# Shaping a minibinder against FdxN element excision controlling factor protein

The target is the FdxN element excision controlling factor protein from Cyanobacteriota.

Target sequence: MDRVSEYRQIICQFLKDFSKDDPDARLIFDKERDRYLVLHSGWRNDYRFYGCAIHLDLIDGKVWIQQNSTEVMVDRDLEKLGVSPKDIILGFRSPEVRERLAALR

Starting binder: SEGKTYKIKVRAFKHHGKNYYYVDIYDGNEHLRQQMYQASSLERMVAEYRNEYLDGYTVELVEVIQ

Folding the sequences together gives this model.
Amino acid sequence: MDRVSEYRQIICQFLKDFSKDDPDARLIFDKERDRYLVLHSGWRNDYRFYGCAIHLDLIDGKVWIQQNSTEVMVDRDLEKLGVSPKDIILGFRSPEVRERLAALR
Amino acid sequence: SEGKTYKIKVRAFKHHGKNYYYVDIYDGNEHLRQQMYQASSLERMVAEYRNEYLDGYTVELVEVIQ
Repeated sequence: MDRVSEYRQIICQFLKDFSKDDPDARLIFDKERDRYLVLHSGWRNDYRFYGCAIHLDLIDGKVWIQQNSTEVMVDRDLEKLGVSPKDIILGFRSPEVRERLAALR
Repeated sequence: SEGKTYKIKVRAFKHHGKNYYYVDIYDGNEHLRQQMYQASSLERMVAEYRNEYLDGYTVELVEVIQ
């Protein structure tokens, strides 16, 4: 299995595991464009709750964490599942912030 | 870090045994965005939200509504 296909498998399994047994979770896998999301969507009485919990893109062999609105340490969990740290991009941070943090180290 | 302080106002609710938080983020009086966040506690939400989205800035929790 090539690395891109391996990353797709990891991403899909990770999001399935995250959303397991959650009736409010909606998995959206666009494998043609490599966009993978879990939404939280539902009703609490007359209150609509709706939001993106996790959004991962696979772009040019790298896994972009575009949104993480959870306490899950997505980057750490992806590393444990076999995604190389150099292939993980914190897409929810601006390019300037990513560059500045790297410069401080 | 820049030493900048962001303010957040939080509406917390529980649904199907999970804790959710609508987080409104402000730069001074300017509302920047609202984001729905899921975390096991308010303390975890604030700590992880700062770490993930506002790293390098101070976060002041100015209001919590249940």

All structures and binding effects here are computed predictions, not experimental measurements.

## The binder's helix and sheet

The first mutant, E48Y, replaces the binder's helical Glu48, which rests against target Glu71. The modelled interaction gets stronger, and this mutant becomes the template, the best design so far, on which further swaps are made. Tyr48 packs against target Asn68 and hydrogen-bonds to it. Removing a negative charge beside the target's Glu71 probably helps.

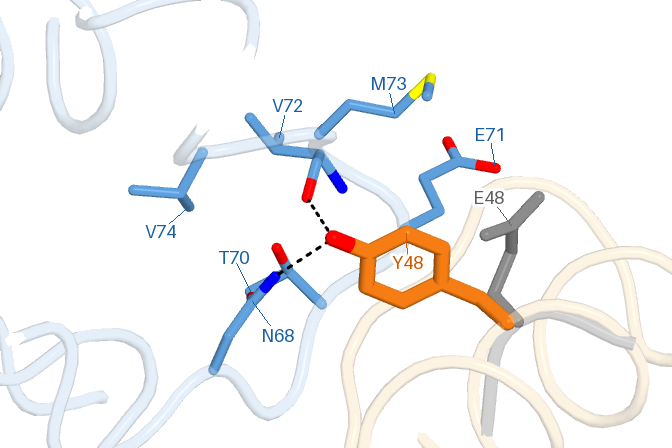
E48Y near target Asn68 and Glu71, with the old side chain gray, the new one orange and target residues blue. The close-ups each come from a single predicted structure, whose polar contacts are dashed; the description keeps to bonds found in a majority of the models.

Further along the helix, N51D alters a residue whose backbone hydrogen-bonds to target Arg93. Predicted binding is about the same, so the template stays. Asp51 only grazes that arginine, suggesting that an opposite charge adds little unless placed to pair with it.

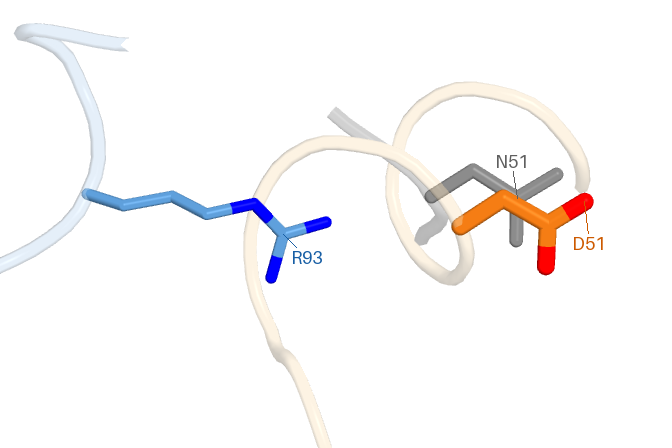
N51D beside target Arg93.

On the binder's second strand, K18H and Y20L replace residues lying against target Asp22 and His40, respectively. The mutant is predicted to bind far more weakly and is dropped. It cannot be placed reliably on the target. Losing either the positive charge or the aromatic ring could be responsible.

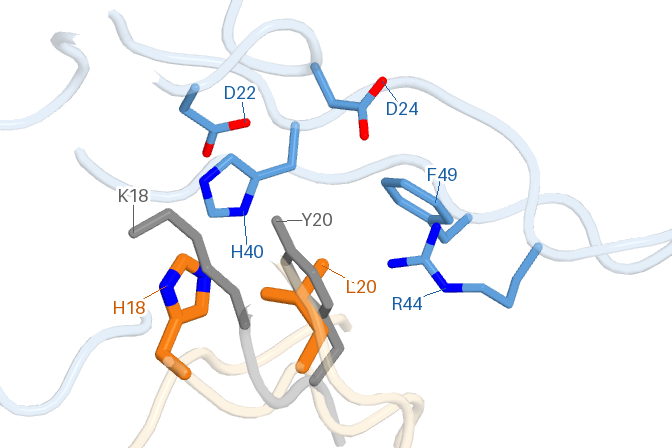
K18H and Y20L with target Asp22, Asp24 and His40.

Y53Q changes a helix tyrosine that makes no consistent target contact in the template. The modelled interaction holds level, and the swap is not kept. Gln53 hydrogen-bonds to the backbone of target Asn68, perhaps gaining little over bonding to water.

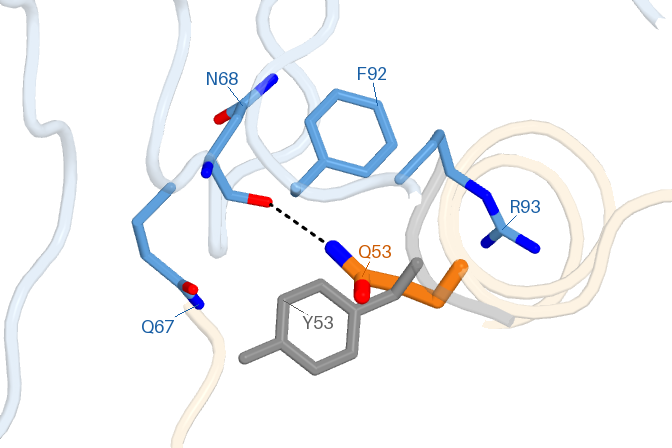
Y53Q near target Asn68, Phe92 and Arg93.

In the binder's third strand, Met36 sits against target Phe49 and Tyr50. M36L is predicted to strengthen binding and joins the template. Leu36 keeps both partners and adds target Gly51, while binder Tyr20 gains contacts with target Asp24 and Phe49. The branched, less flexible leucine probably fits this aromatic patch more snugly.

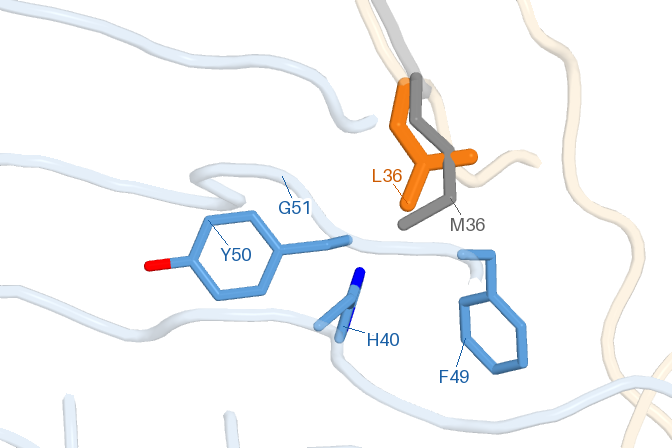
M36L against target Phe49, Tyr50 and Gly51.

The next mutant combines F13I and Y53F. Binder Phe13, on the first strand, covers target Arg44 and Phe49, while binder Tyr53 brushes target Arg93. The pair underperforms in silico and is discarded. Ile13 trades target Phe49 for Tyr47, and Phe53 meets target Asn68 and Phe92. Since position 53 tolerates glutamine, losing the ring at 13 is the likelier cause, though neither swap is isolated.

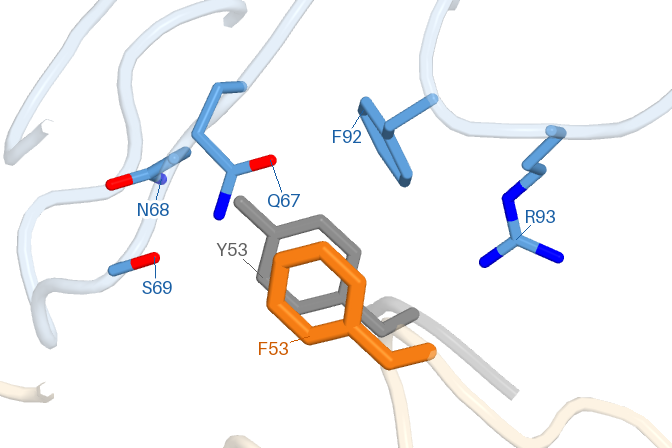
Y53F with target Asn68, Phe92 and Arg93.

Q35Y replaces a third-strand glutamine in faint contact with target Gln67 and Ser69. Predicted binding hardly moves, so the template stands. Tyr35 leans on target Gln67, apparently too peripheral a contact to matter.

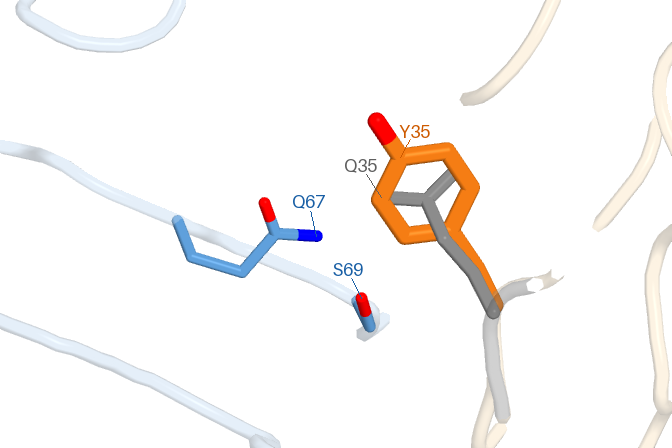
Q35Y beside target Gln67 and Ser69.

L36T exchanges the leucine lying over target Phe49, Tyr50 and Gly51. The modelled interaction gets much weaker, and leucine stays. Thr36 scarcely reaches target Tyr50 and Ser69, and binder Tyr20 and Tyr22 lose their hydrogen bonds to the target. Threonine is probably too short and polar to fill this site.

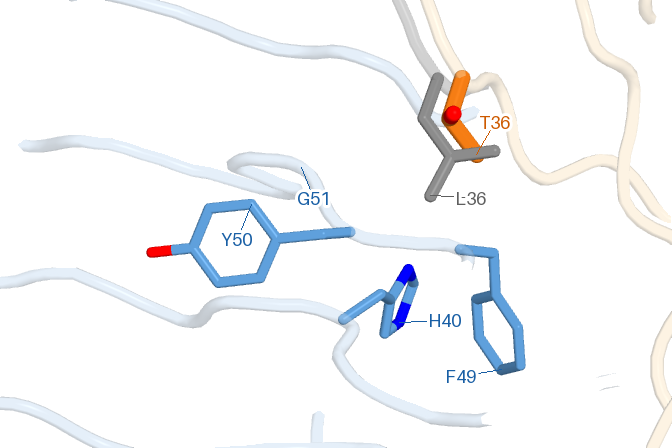
L36T at target Phe49, Tyr50 and Gly51.

## The binder's loops and the target's helix

Y53D and D55V alter a helix residue and a nearby loop residue, both at the fringe of target Arg93. This mutant is predicted to bind more tightly and becomes the template. Asp53 lightly touches target Phe92 and Arg93, and Val55 skims target Arg93, Val97 and Leu101. Elsewhere, binder Lys18 gains a salt bridge to target Asp24. The faint local contacts do not explain the gain, and neither swap can be credited alone.

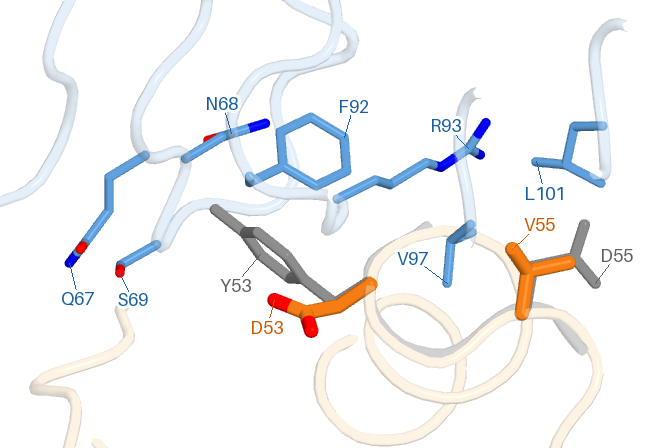
Y53D and D55V near target Phe92, Arg93, Val97 and Leu101.

Near the binder's N-terminus, E2F replaces a loop glutamate with no settled partner. It outperforms the template in silico and is carried forward. Phe2 lies against Val97, Arg100 and Leu101 of the target's helix. The ring likely extends the interface by covering nonpolar surface that suits a glutamate poorly.

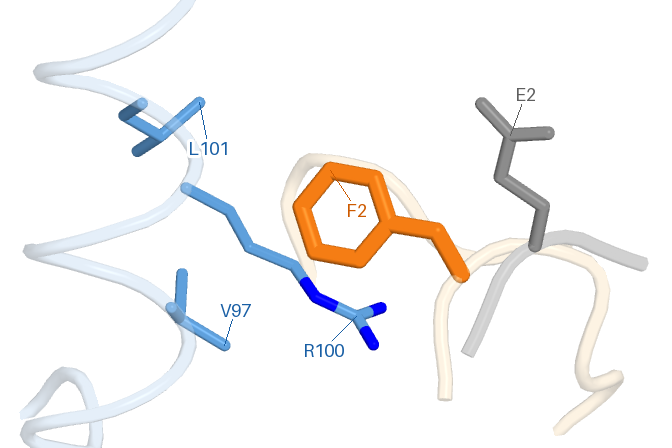
E2F against target Val97, Arg100 and Leu101.

F2I changes that same ring, and its companion S40Y replaces a loop serine that hydrogen-bonds to target Glu71 through both backbone and side chain. Together they are predicted to weaken binding greatly, and neither is kept. Ile2 reaches only target Arg100. Tyr40 packs against target Glu71 and retains the backbone bond, but the side-chain bond is gone. Either loss could contribute.

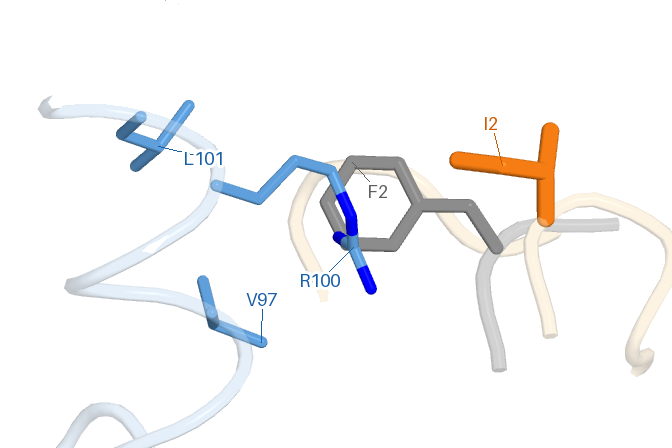
F2I with target Val97, Arg100 and Leu101.

## Around the target's charged loops

K18R replaces the binder lysine that forms a salt bridge with target Asp22. The modelled interaction is essentially unchanged, so lysine remains. Arg18 preserves the bridge and bonds to the backbone of target Asp21, while binder Tyr20 loses hold of target Asp24. Either positive side chain seems to serve.

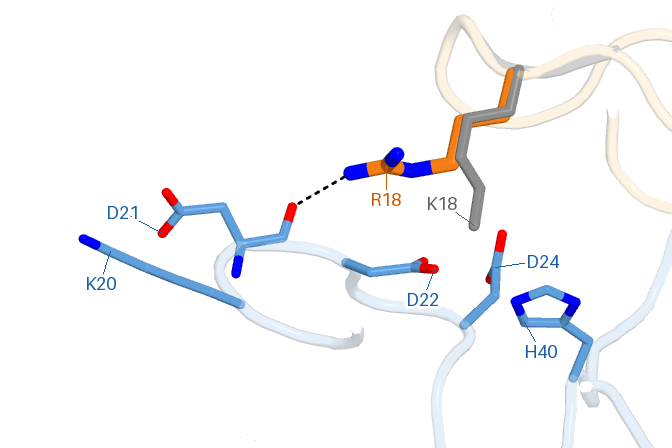
K18R near target Asp21, Asp22 and Asp24.

F2M and E52W come together. Binder Phe2 covers the target's helix, while binder Glu52 touches target Met73 and holds target Arg93 through a salt bridge and a backbone hydrogen bond. The mutant underperforms by a wide margin in silico and is set aside. Met2 finds no stable contact, and Trp52 shifts to target Asp75, Leu90 and Phe92. The new packing apparently cannot repay the combined loss of ring and charge pair.

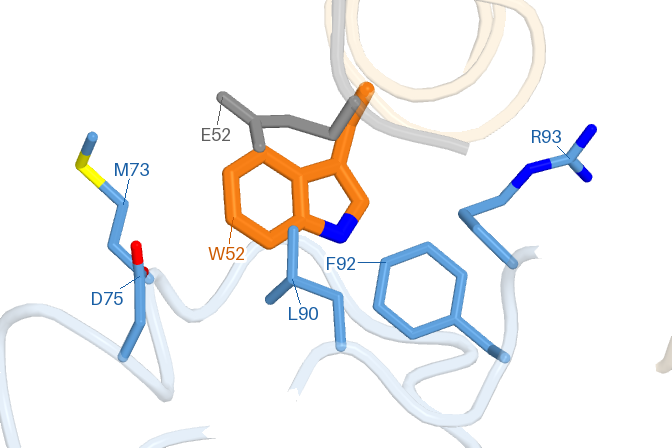
E52W among target Met73, Asp75, Leu90, Phe92 and Arg93.

H15V changes a first-strand histidine that touches target Phe49 and hydrogen-bonds to target Asp24 and the Trp43 backbone. Predicted binding stays level, and the template is retained. Val15 nestles against target Arg44 and Phe49, so nonpolar packing may offset the missing bonds.

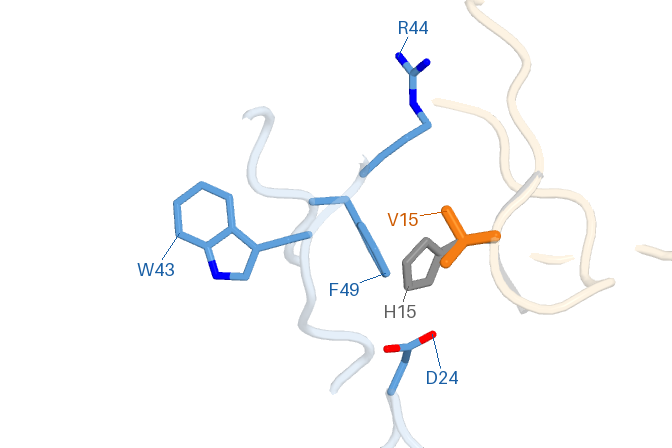
H15V with target Asp24, Trp43, Arg44 and Phe49.

Next door, K14A trims a lysine that only just reaches target Arg44. The mutant performs like the template in silico and is not adopted. Ala14 is equally marginal, suggesting that this side chain contributes little to the interface.

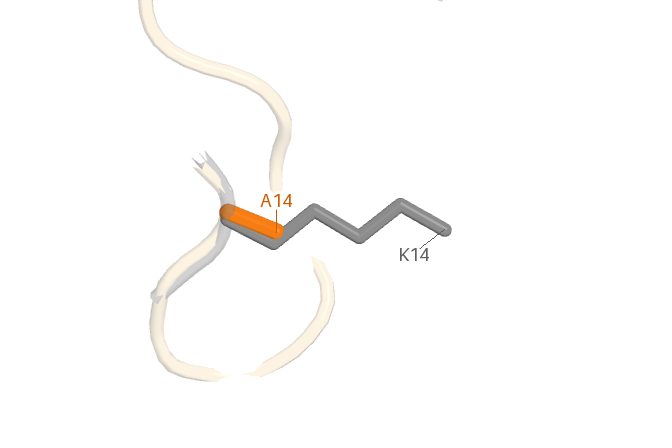
K14A, with no target residue near enough to be drawn.

## The third strand and the neighbouring helix

Q35D and Y37F both lie on the binder's third strand. Gln35 brushes target Gln67 and Ser69, while Tyr37 rests on target Ser69 and Thr70 and bonds to the latter's backbone. The modelled interaction gets stronger, and both swaps enter the template. Asp35 remains peripheral, whereas Phe37 gives up the hydrogen bond and extends its packing to target Glu71. The ring may sit better without its hydroxyl, although that swap is not tested alone.

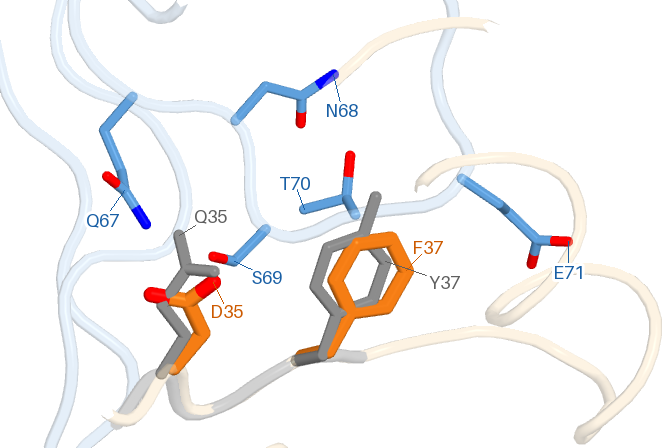
Q35D and Y37F along target Gln67, Ser69, Thr70 and Glu71.

D35N removes the charge from that aspartate at the edge of target Gln67 and Ser69. There is no appreciable change in predicted binding, and Asp35 stays. Asn35 makes the same faint contacts, so the charge is unlikely to explain the preceding gain.

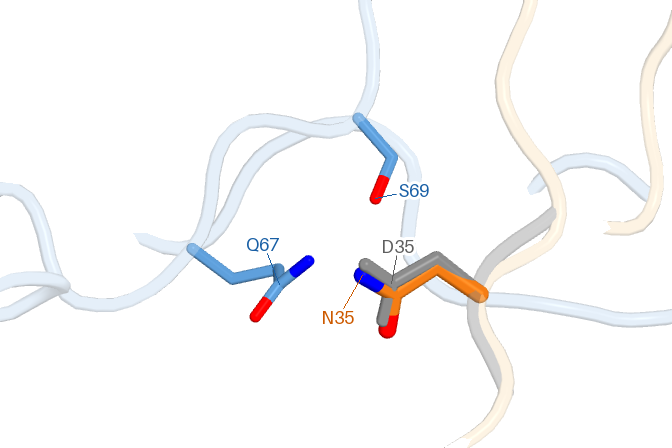
D35N beside target Gln67 and Ser69.

Y48R replaces the helix tyrosine that now contacts target Asn68 and Met73. It matches the template in silico and is not carried forward. Arg48 bonds to the backbone of target Thr70 and lies against Glu71. With tyrosine and arginine comparable, what matters here may be avoiding the original negative charge.

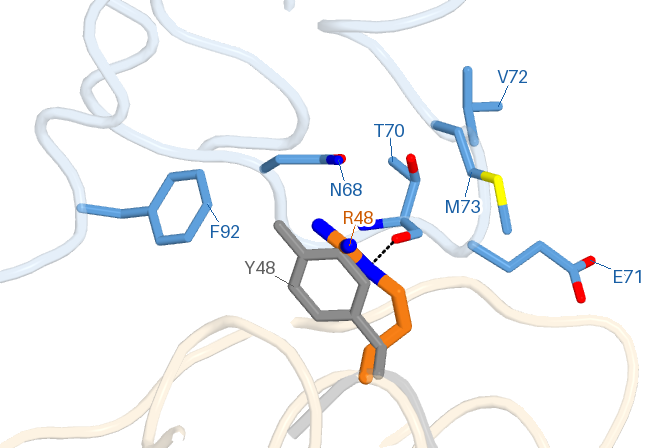
Y48R near target Asn68, Thr70, Glu71 and Met73.

Q38K alters a residue that touches target His40 and pairs, backbone to backbone, with target Ser69 and Glu71. The modelled interaction is about as strong as before, so glutamine remains. Lys38 keeps those contacts and forms a salt bridge with target Asp22, but binder Lys18 loses its bridges to target Asp22 and Asp24. One lysine appears simply to displace the other.

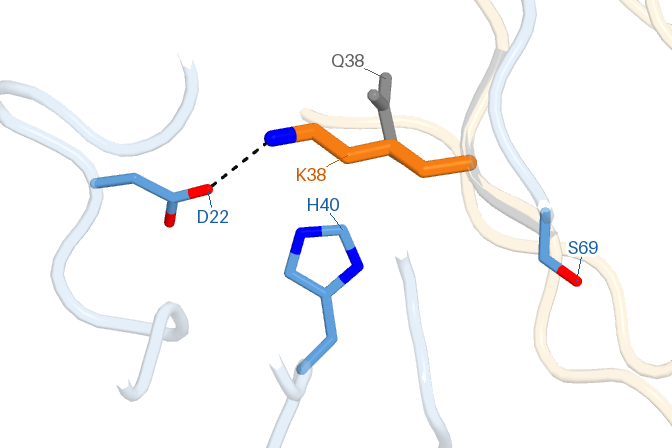
Q38K with target Asp22, His40 and Ser69.

## The whole interface

The best design carries E2F, Q35D, M36L, Y37F, E48Y, Y53D and D55V, and is predicted to bind far more tightly than the starting binder.

Final binder: SFGKTYKIKVRAFKHHGKNYYYVDIYDGNEHLRQDLFQASSLERMVAYYRNEDLVGYTVELVEVIQ

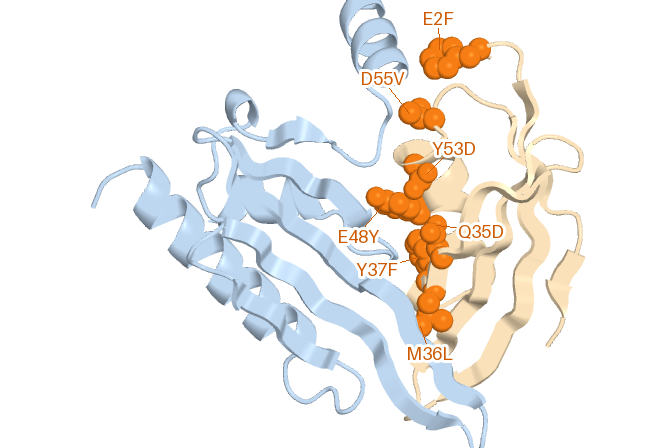
The final complex, with the target pale blue, the binder pale orange and side chains that differ from the start as orange spheres.

The predictions favor a binder whose third strand pairs with the backbone of target Ser69 and Glu71, supported by well-fitted nonpolar side chains. The clearest preferences are leucine at binder position 36, over target Phe49 and Tyr50, and phenylalanine at position 2, on the target's helix. Combined swaps also point, less firmly, to aromatic rings at binder positions 13, 20 and 37.

Around this packing, the models favor lysine or arginine at binder position 18, facing target Asp22, and tyrosine or arginine at position 48. Binder Ser40 and Glu52, which engage target Glu71 and Arg93 respectively, seem worth preserving, though neither is varied alone. Binder positions 14, 15, 35, 51 and 53 appear more tolerant.

The predictions argue against a small polar residue at binder position 36, an acidic one at 48, and giving up the ring at 2. They also offer little reward for a new salt bridge that takes its partner from an existing one.